Substitutions in a minibinder against a Roadblock/LAMTOR2 domain protein

The starting design was a 64-residue minibinder modelled against a Roadblock/LAMTOR2 domain-containing protein from a Chloroflexota bacterium. All the structures and binding effects here were computed, and none was measured.

Target sequence: MAQTIAAQLDKTLNDFERNVPHVQATAVVSTDGLVIASRLPSDVEEDRIGAMGAAILSISTRSGRELERGEMVRVLIEGTEGYILIRSVGEYAILVALVEKEVRLGLLFYEAKKCIQLLREIL

Starting binder sequence: MKVTVKFKDKSGNDVVVPVTFIDGDDGDDDDDDDDFLMILTADNFDDNFDFDEFYESLIRALRQ

The binder's third strand lay alongside a target strand, with Met38, Leu40 and the following loop residue Ala42 making backbone hydrogen bonds to the target's Arg74, Leu76 and Glu78. Next to this pairing, the binder's loop residue Phe45 and helix residues Phe51, Phe54 and Tyr55 covered a helical patch of the target that included Met52, Ile56 and Ile59. Near the end of the binder's helix, Leu62 touched the target's Leu67, and Arg63 formed a salt bridge with the target's Glu66.

Every substitution was in the binder, and each mutant was built on and compared with the best design so far, called the baseline.

1. With phenylalanine 45 to histidine introduced, predicted affinity fell. The loop phenylalanine had rested on the target's Met52, Ile56 and Ile77, and the mutant could not be placed reliably on the target. A smaller, polar ring was probably a poor partner for those three hydrophobic side chains.

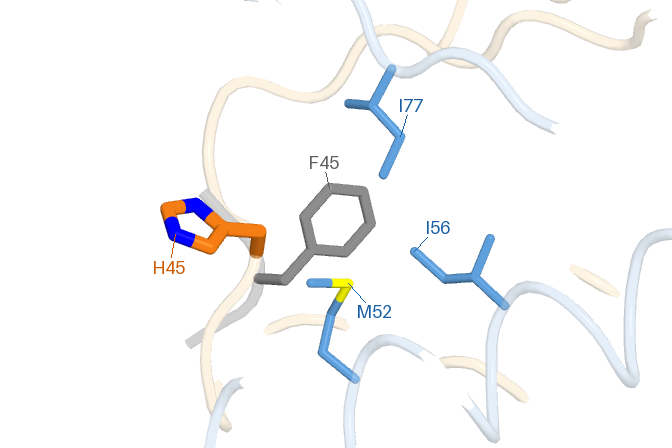
Phenylalanine 45 to histidine, laid onto the earlier pose, with the old side chain gray, the new one orange and the target's Met52, Ile56 and Ile77 blue. Throughout, dashed lines are the polar contacts of just the one model drawn; the text follows the consensus of the predictions, so the two can differ.

2. The predicted affinity of the alanine 42 to phenylalanine mutant came out ahead, and it became the baseline. Either residue at this loop position made the same backbone hydrogen bond to the target's Glu78. The gains lay elsewhere: binder Met1 reached target Leu67, binder Phe21 met target Ser63, and binder Thr41 hydrogen-bonded to Glu78. The ring gained no clear contact of its own, so it may have helped by changing how the binder settled.

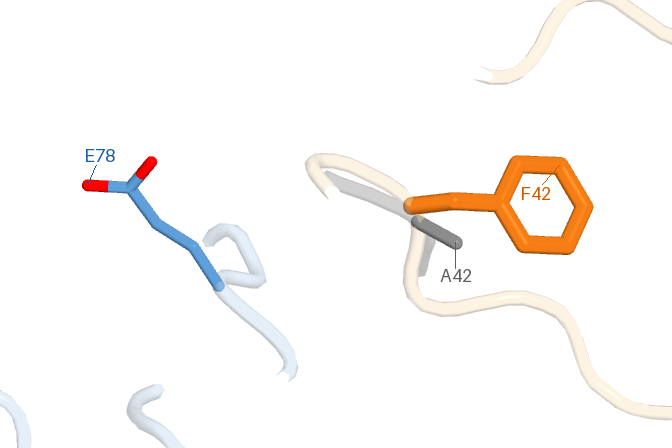
Alanine 42 to phenylalanine, with the target's Glu78.

3. Given leucine 37 to isoleucine and phenylalanine 51 to tryptophan, the model expected diminished binding. Strand position 37 still leaned on the target's Arg74, while the tryptophan kept the target's Ala55, Ile56 and Ile59 and added Met52. However, the binder's Phe45 lost target Ile56, its Thr41 lost the hydrogen bond to Glu78, and its Arg63 stopped packing against Glu66. The larger ring may have crowded its neighbours, though the isoleucine could also have been responsible.

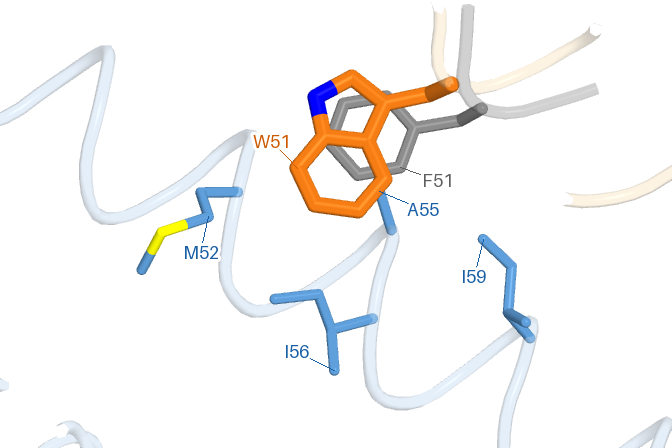
Phenylalanine 51 to tryptophan, with the target's Met52, Ala55, Ile56 and Ile59.

4. Once phenylalanine 51 to glutamate and leucine 58 to glycine went in, the baseline was predicted to be by far the better binder. No dependable binding mode emerged. Phe51 had covered the target's Ala55, Ile56 and Ile59, a surface with nothing to offer a carboxylate. Leu58 had only grazed the target's Ile59 and Ser63, but glycine tends to destabilize a helix, so either substitution could have done the damage.

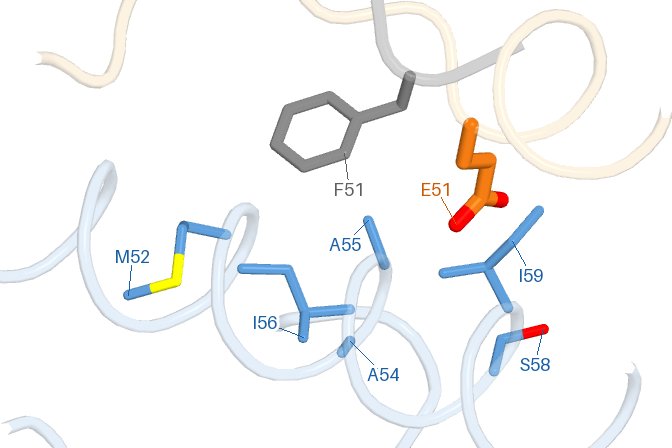
Phenylalanine 51 to glutamate, with target residues including Met52, Ala55, Ile56 and Ile59.

5. The mutant with aspartate 33 to glutamate and leucine 37 to isoleucine was predicted to lower affinity sharply. Loop residue Asp33 had formed a salt bridge with the target's Arg120, and Leu37 had lain against the target's Arg74. Both substitutions were chemically conservative, yet the complex became uncertain, and the old contacts did not explain why. Isoleucine 37 had now appeared in two losing mutants, but never alone.

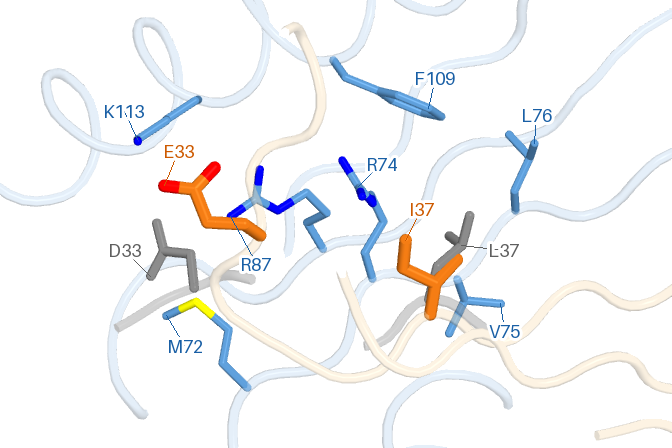
Leucine 37 to isoleucine and aspartate 33 to glutamate, with target residues including Arg74, Arg87, Phe109 and Lys113.

6. With isoleucine 39 to leucine and leucine 40 to isoleucine introduced, computed affinity fell steeply. Ile39 had only brushed the target's Leu76 and Glu78, while Leu40 had bonded to both through its backbone. The model found no convincing placement for the mutant. Moving side-chain branch points may have upset packing around the paired strand, but the two effects could not be separated.

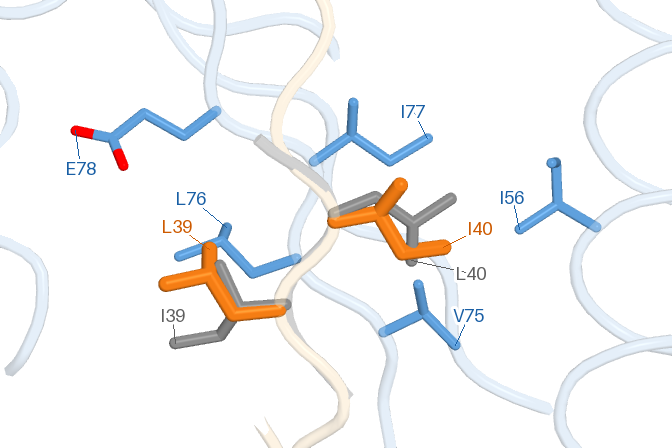
Leucine 40 to isoleucine and isoleucine 39 to leucine, with the target's Ile56 and Val75 to Glu78.

7. The predicted affinity of the mutant with aspartate 28 to methionine and leucine 37 to alanine came out far behind the baseline. Its position on the target was unresolved. Loop residue Asp28 had made no lasting target contact, whereas Leu37 had packed against the target's Arg74. Trimming that strand side chain to a methyl group seemed the likelier cause, although the methionine was not tested separately.

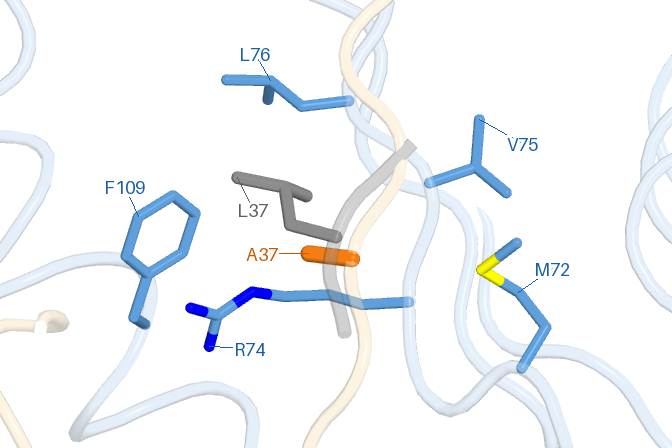
Leucine 37 to alanine, with the target's Met72, Arg74, Val75, Leu76 and Phe109.

8. Given aspartate 35 to asparagine, the model expected essentially unaltered binding, and the baseline stayed. In the baseline this loop aspartate had no regular partner on the target, and the asparagine merely skimmed the target's Arg74. The negative charge there appeared to be dispensable.

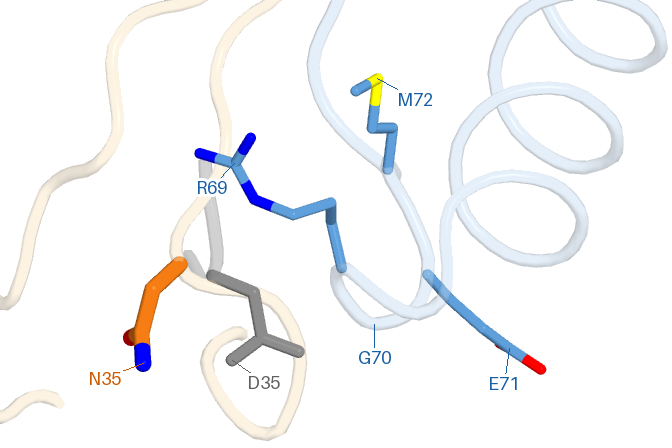
Aspartate 35 to asparagine, with the target's Arg69, Gly70, Glu71 and Met72.

9. With aspartate 23 to proline and phenylalanine 45 to leucine in place, the baseline remained much the better binder in the prediction. The mutant had no trustworthy docked arrangement. Asp23, in the second strand, had formed a salt bridge with the target's Arg69; proline removed both the charge and a backbone NH. Leucine offered less surface than phenylalanine to the target's Met52, Ile56 and Ile77. That fitted the histidine result at position 45, but the proline alone might have been enough.

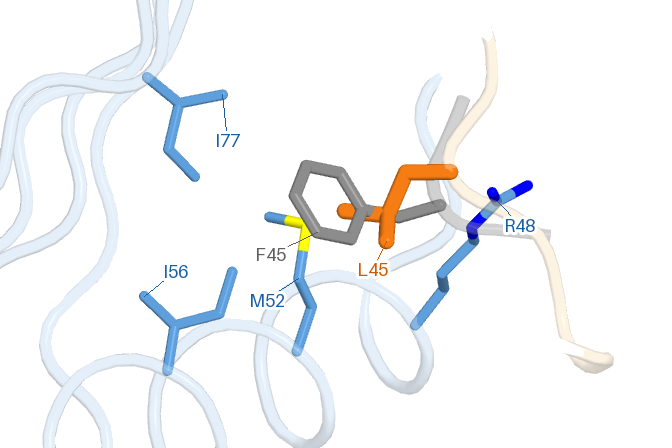
Phenylalanine 45 to leucine, with the target's Arg48, Met52, Ile56 and Ile77.

10. Methionine 38 to glutamine was predicted to be strongly affinity-lowering. Met38 had sat in the middle of the paired strand, its backbone bonded to the target's Arg74 and Leu76 and its side chain against the target's Ser60. With glutamine, the model no longer settled on a complex. The two side chains are similar in length, so the likely problem was enclosing a polar amide where a nonpolar group had fitted.

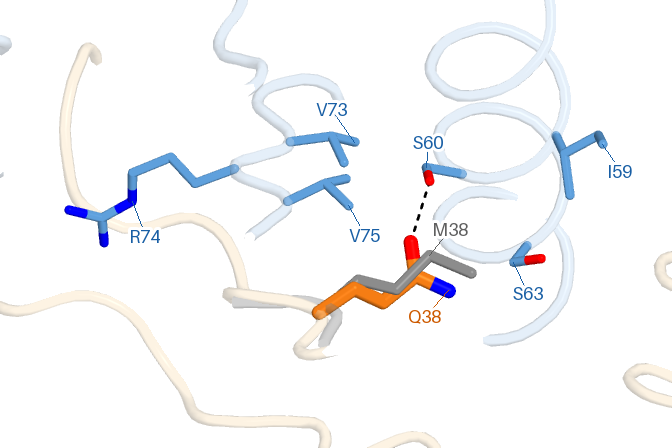
Methionine 38 to glutamine, with the target's Ile59, Ser60, Ser63 and Val73 to Val75.

11. With aspartate 34 to glutamate and arginine 63 to isoleucine introduced, predicted affinity fell. Loop residue Asp34 had formed a salt bridge with the target's Arg87, and helix residue Arg63 another with the target's Glu66. Neither replacement kept a consistent contact, and the binder's Thr41 also lost its hydrogen bond to Glu78. The missing charge pairs plausibly explained the decline, though the share of each was unknown.

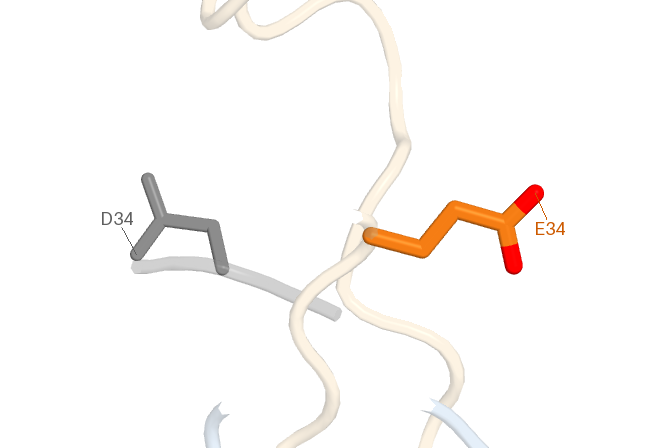
Aspartate 34 to glutamate, with the old binder laid onto the new pose and no target residue close enough to draw.

12. The computed affinity of the mutant with leucine 37 to methionine and phenylalanine 51 to tyrosine came out ahead, and both substitutions entered the baseline. Methionine kept the target's Arg74 and also reached its Phe109, as a long, flexible side chain might. Tyrosine covered the target's Ala55, Ile56 and Ile59 just as phenylalanine had. The binder's Leu40 gained packing on target Ile56 and Ile77, while its Arg63 lost packing on Glu66. Neither substitution could be credited alone.

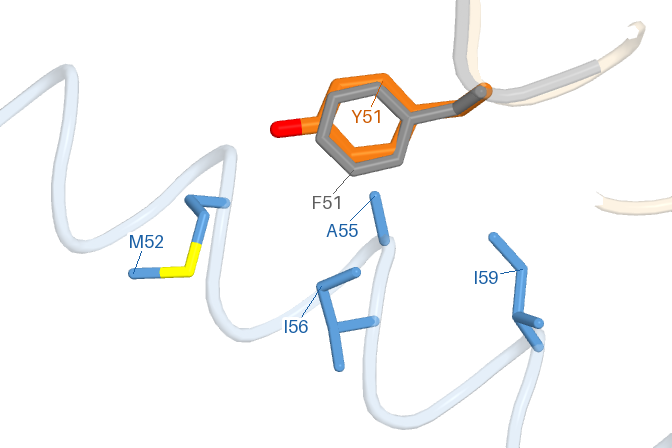
Phenylalanine 51 to tyrosine, with the target's Met52, Ala55, Ile56 and Ile59.

13. Given leucine 58 to phenylalanine, the model expected weaker binding. The leucine had been at the fringe of the target's Ile59 and Ser63, and the phenylalanine packed directly on Ile59. The added contact did not account for the result; perhaps the ring fitted poorly within the binder itself.

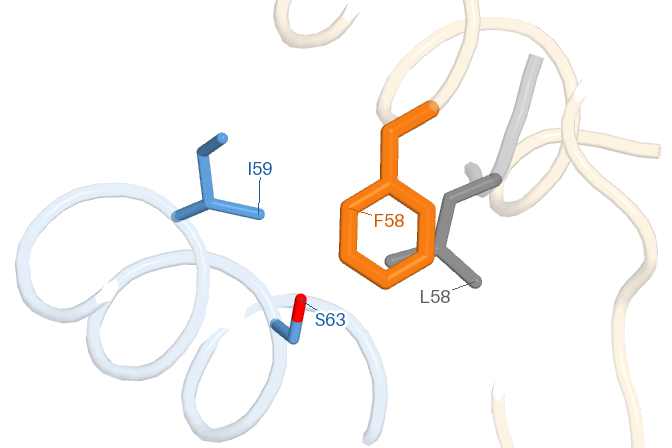
Leucine 58 to phenylalanine, with the target's Ile59 and Ser63.

14. When aspartate 32 to proline went in, the baseline was about matched in predicted binding and was kept. The loop aspartate had made only glancing contact with the target's Lys113, and proline had no stable contact. Binder Met38 gained packing on target Met72, and binder Arg63 on target Glu66, without a net benefit.

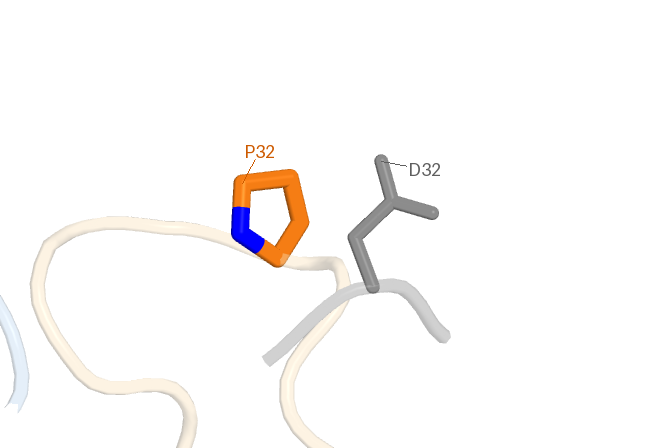
Aspartate 32 to proline, with the old binder laid onto the new pose and no target residue near enough to draw.

15. Leucine 40 to valine was predicted to be roughly affinity-preserving and was not adopted. Valine kept the backbone hydrogen bonds to the target's Leu76 and Glu78 but gave up packing on its Ile56 and Ile77, while binder Arg63 regained packing on Glu66. The backbone pairing seemed to matter more here than side-chain reach. This also argued against blaming the sixth mutant simply on a beta-branched residue at position 40.

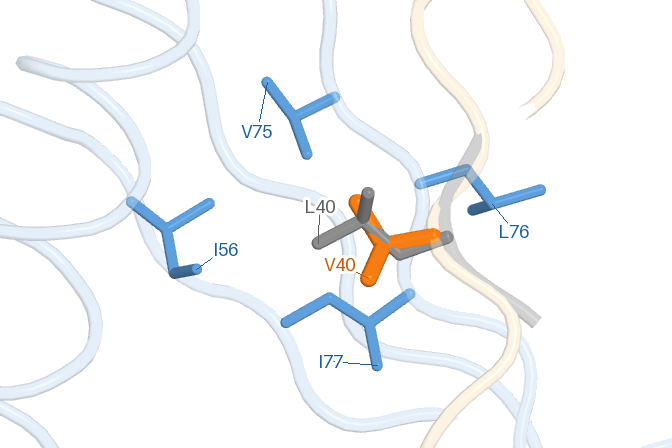
Leucine 40 to valine, with the target's Ile56, Val75, Leu76 and Ile77.

16. With aspartate 34 to serine introduced, predicted affinity held steady, leaving the baseline unchanged. By this stage the aspartate no longer paired with the target's Arg87 and only grazed its Arg74. Serine lightly touched the target's Glu71, Val73 and Arg74, and binder Arg63 again packed on Glu66. In this baseline, position 34 evidently did not need its charge.

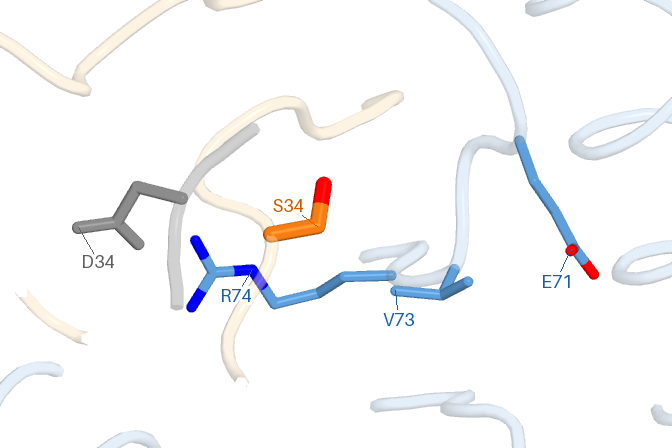
Aspartate 34 to serine, with the target's Glu71, Val73 and Arg74.

17. The modelled affinity of the threonine 41 to asparagine mutant came out about even, so threonine stayed. This strand residue's hydrogen bond to the target's Glu78 gave way to a faint contact. The bond was apparently worth little, making its loss an unlikely sole cause of the third and eleventh outcomes.

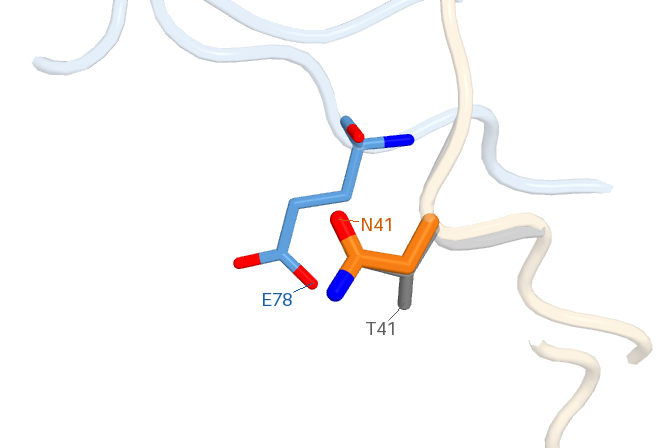
Threonine 41 to asparagine, with the target's Glu78.

18. Given tyrosine 51 to histidine, the model expected greatly diminished binding. Histidine still touched the target's Ala55 and Ile59 but lost Ile56, and a new contact between binder Asp34 and target Val73 did not compensate. As at position 45, a small polar ring probably covered the hydrophobic patch inadequately.

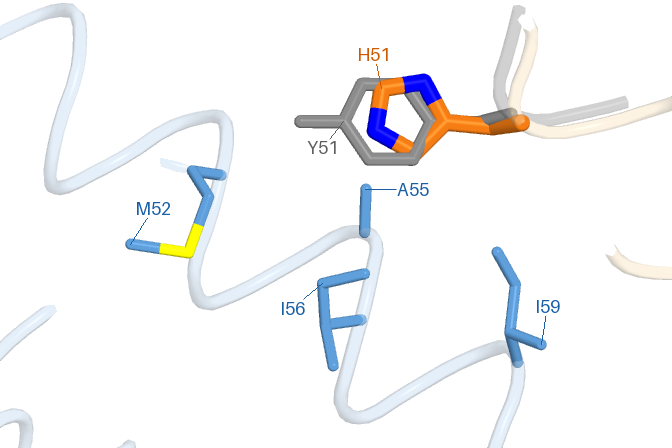
Tyrosine 51 to histidine, with the target's Met52, Ala55, Ile56 and Ile59.

19. Once aspartate 35 to glycine and leucine 62 to alanine went in, the baseline was predicted to be outperformed by a wide margin, and both were kept. Unlike the aspartate, glycine came within light contact of the target's Arg69, Glu71 and Val73. Alanine still packed on the target's Leu67. Binder Phe21 gained target Arg69, and binder Phe36 packed on target Glu71 and recovered a backbone hydrogen bond to it. Smaller residues may have let the binder settle closer to this target loop. Since asparagine 35 had been neutral, losing the charge was probably not the whole explanation, but neither substitution was isolated.

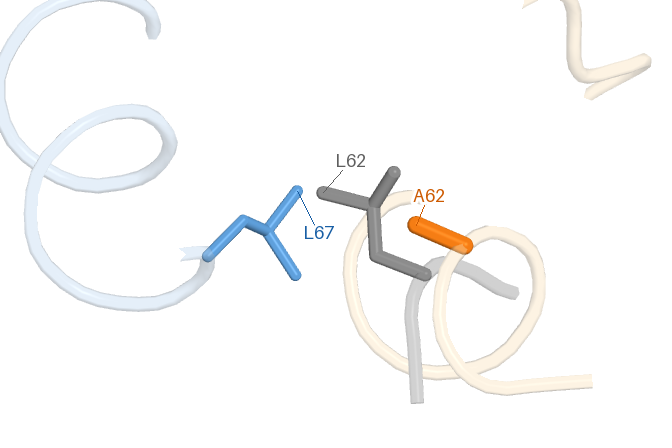
Leucine 62 to alanine, with the target's Leu67.

That mutant was the best design overall, with a confidently modelled interface and far better predicted binding than the start. It carried aspartate 35 to glycine, leucine 37 to methionine, alanine 42 to phenylalanine, phenylalanine 51 to tyrosine and leucine 62 to alanine.

Final binder sequence: MKVTVKFKDKSGNDVVVPVTFIDGDDGDDDDDDDGFMMILTFDNFDDNFDYDEFYESLIRAARQ

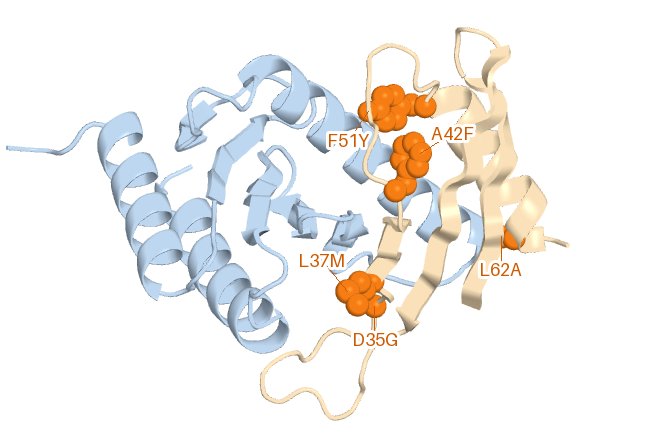
The final complex, with the target pale blue, the binder pale orange and the side chains that differ from the start shown as orange spheres.

For this target, the predictions favored a binder strand paired through its backbone with the target's Arg74, Leu76 and Glu78, with nonpolar Met38 against the target's Ser60. They also favored six-membered aromatic rings over the target's hydrophobic helix face: Phe45 on Met52, Ile56 and Ile77, and Tyr51 or Phe51 on Ala55, Ile56 and Ile59. Phenylalanine was preferred to alanine at binder position 42, apparently indirectly.

The other favored features came in pairs: Met37, reaching the target's Phe109, arrived with Tyr51, and the small Gly35 arrived with Ala62, near the target's Leu67 to Val73 stretch. The binder's Phe21 and Phe36 packed on that stretch, while its Asp23 and Arg63 kept salt bridges to the target's Arg69 and Glu66, although none of these four was tested alone.

The predictions argued against histidine at binder positions 45 and 51, glutamine at 38 and phenylalanine at 58. Isoleucine or alanine at 37 and tryptophan or glutamate at 51 were suspect, but only from double mutants. Positions 32, 34, 40 and 41 tolerated the single substitutions tried, with no predicted gain.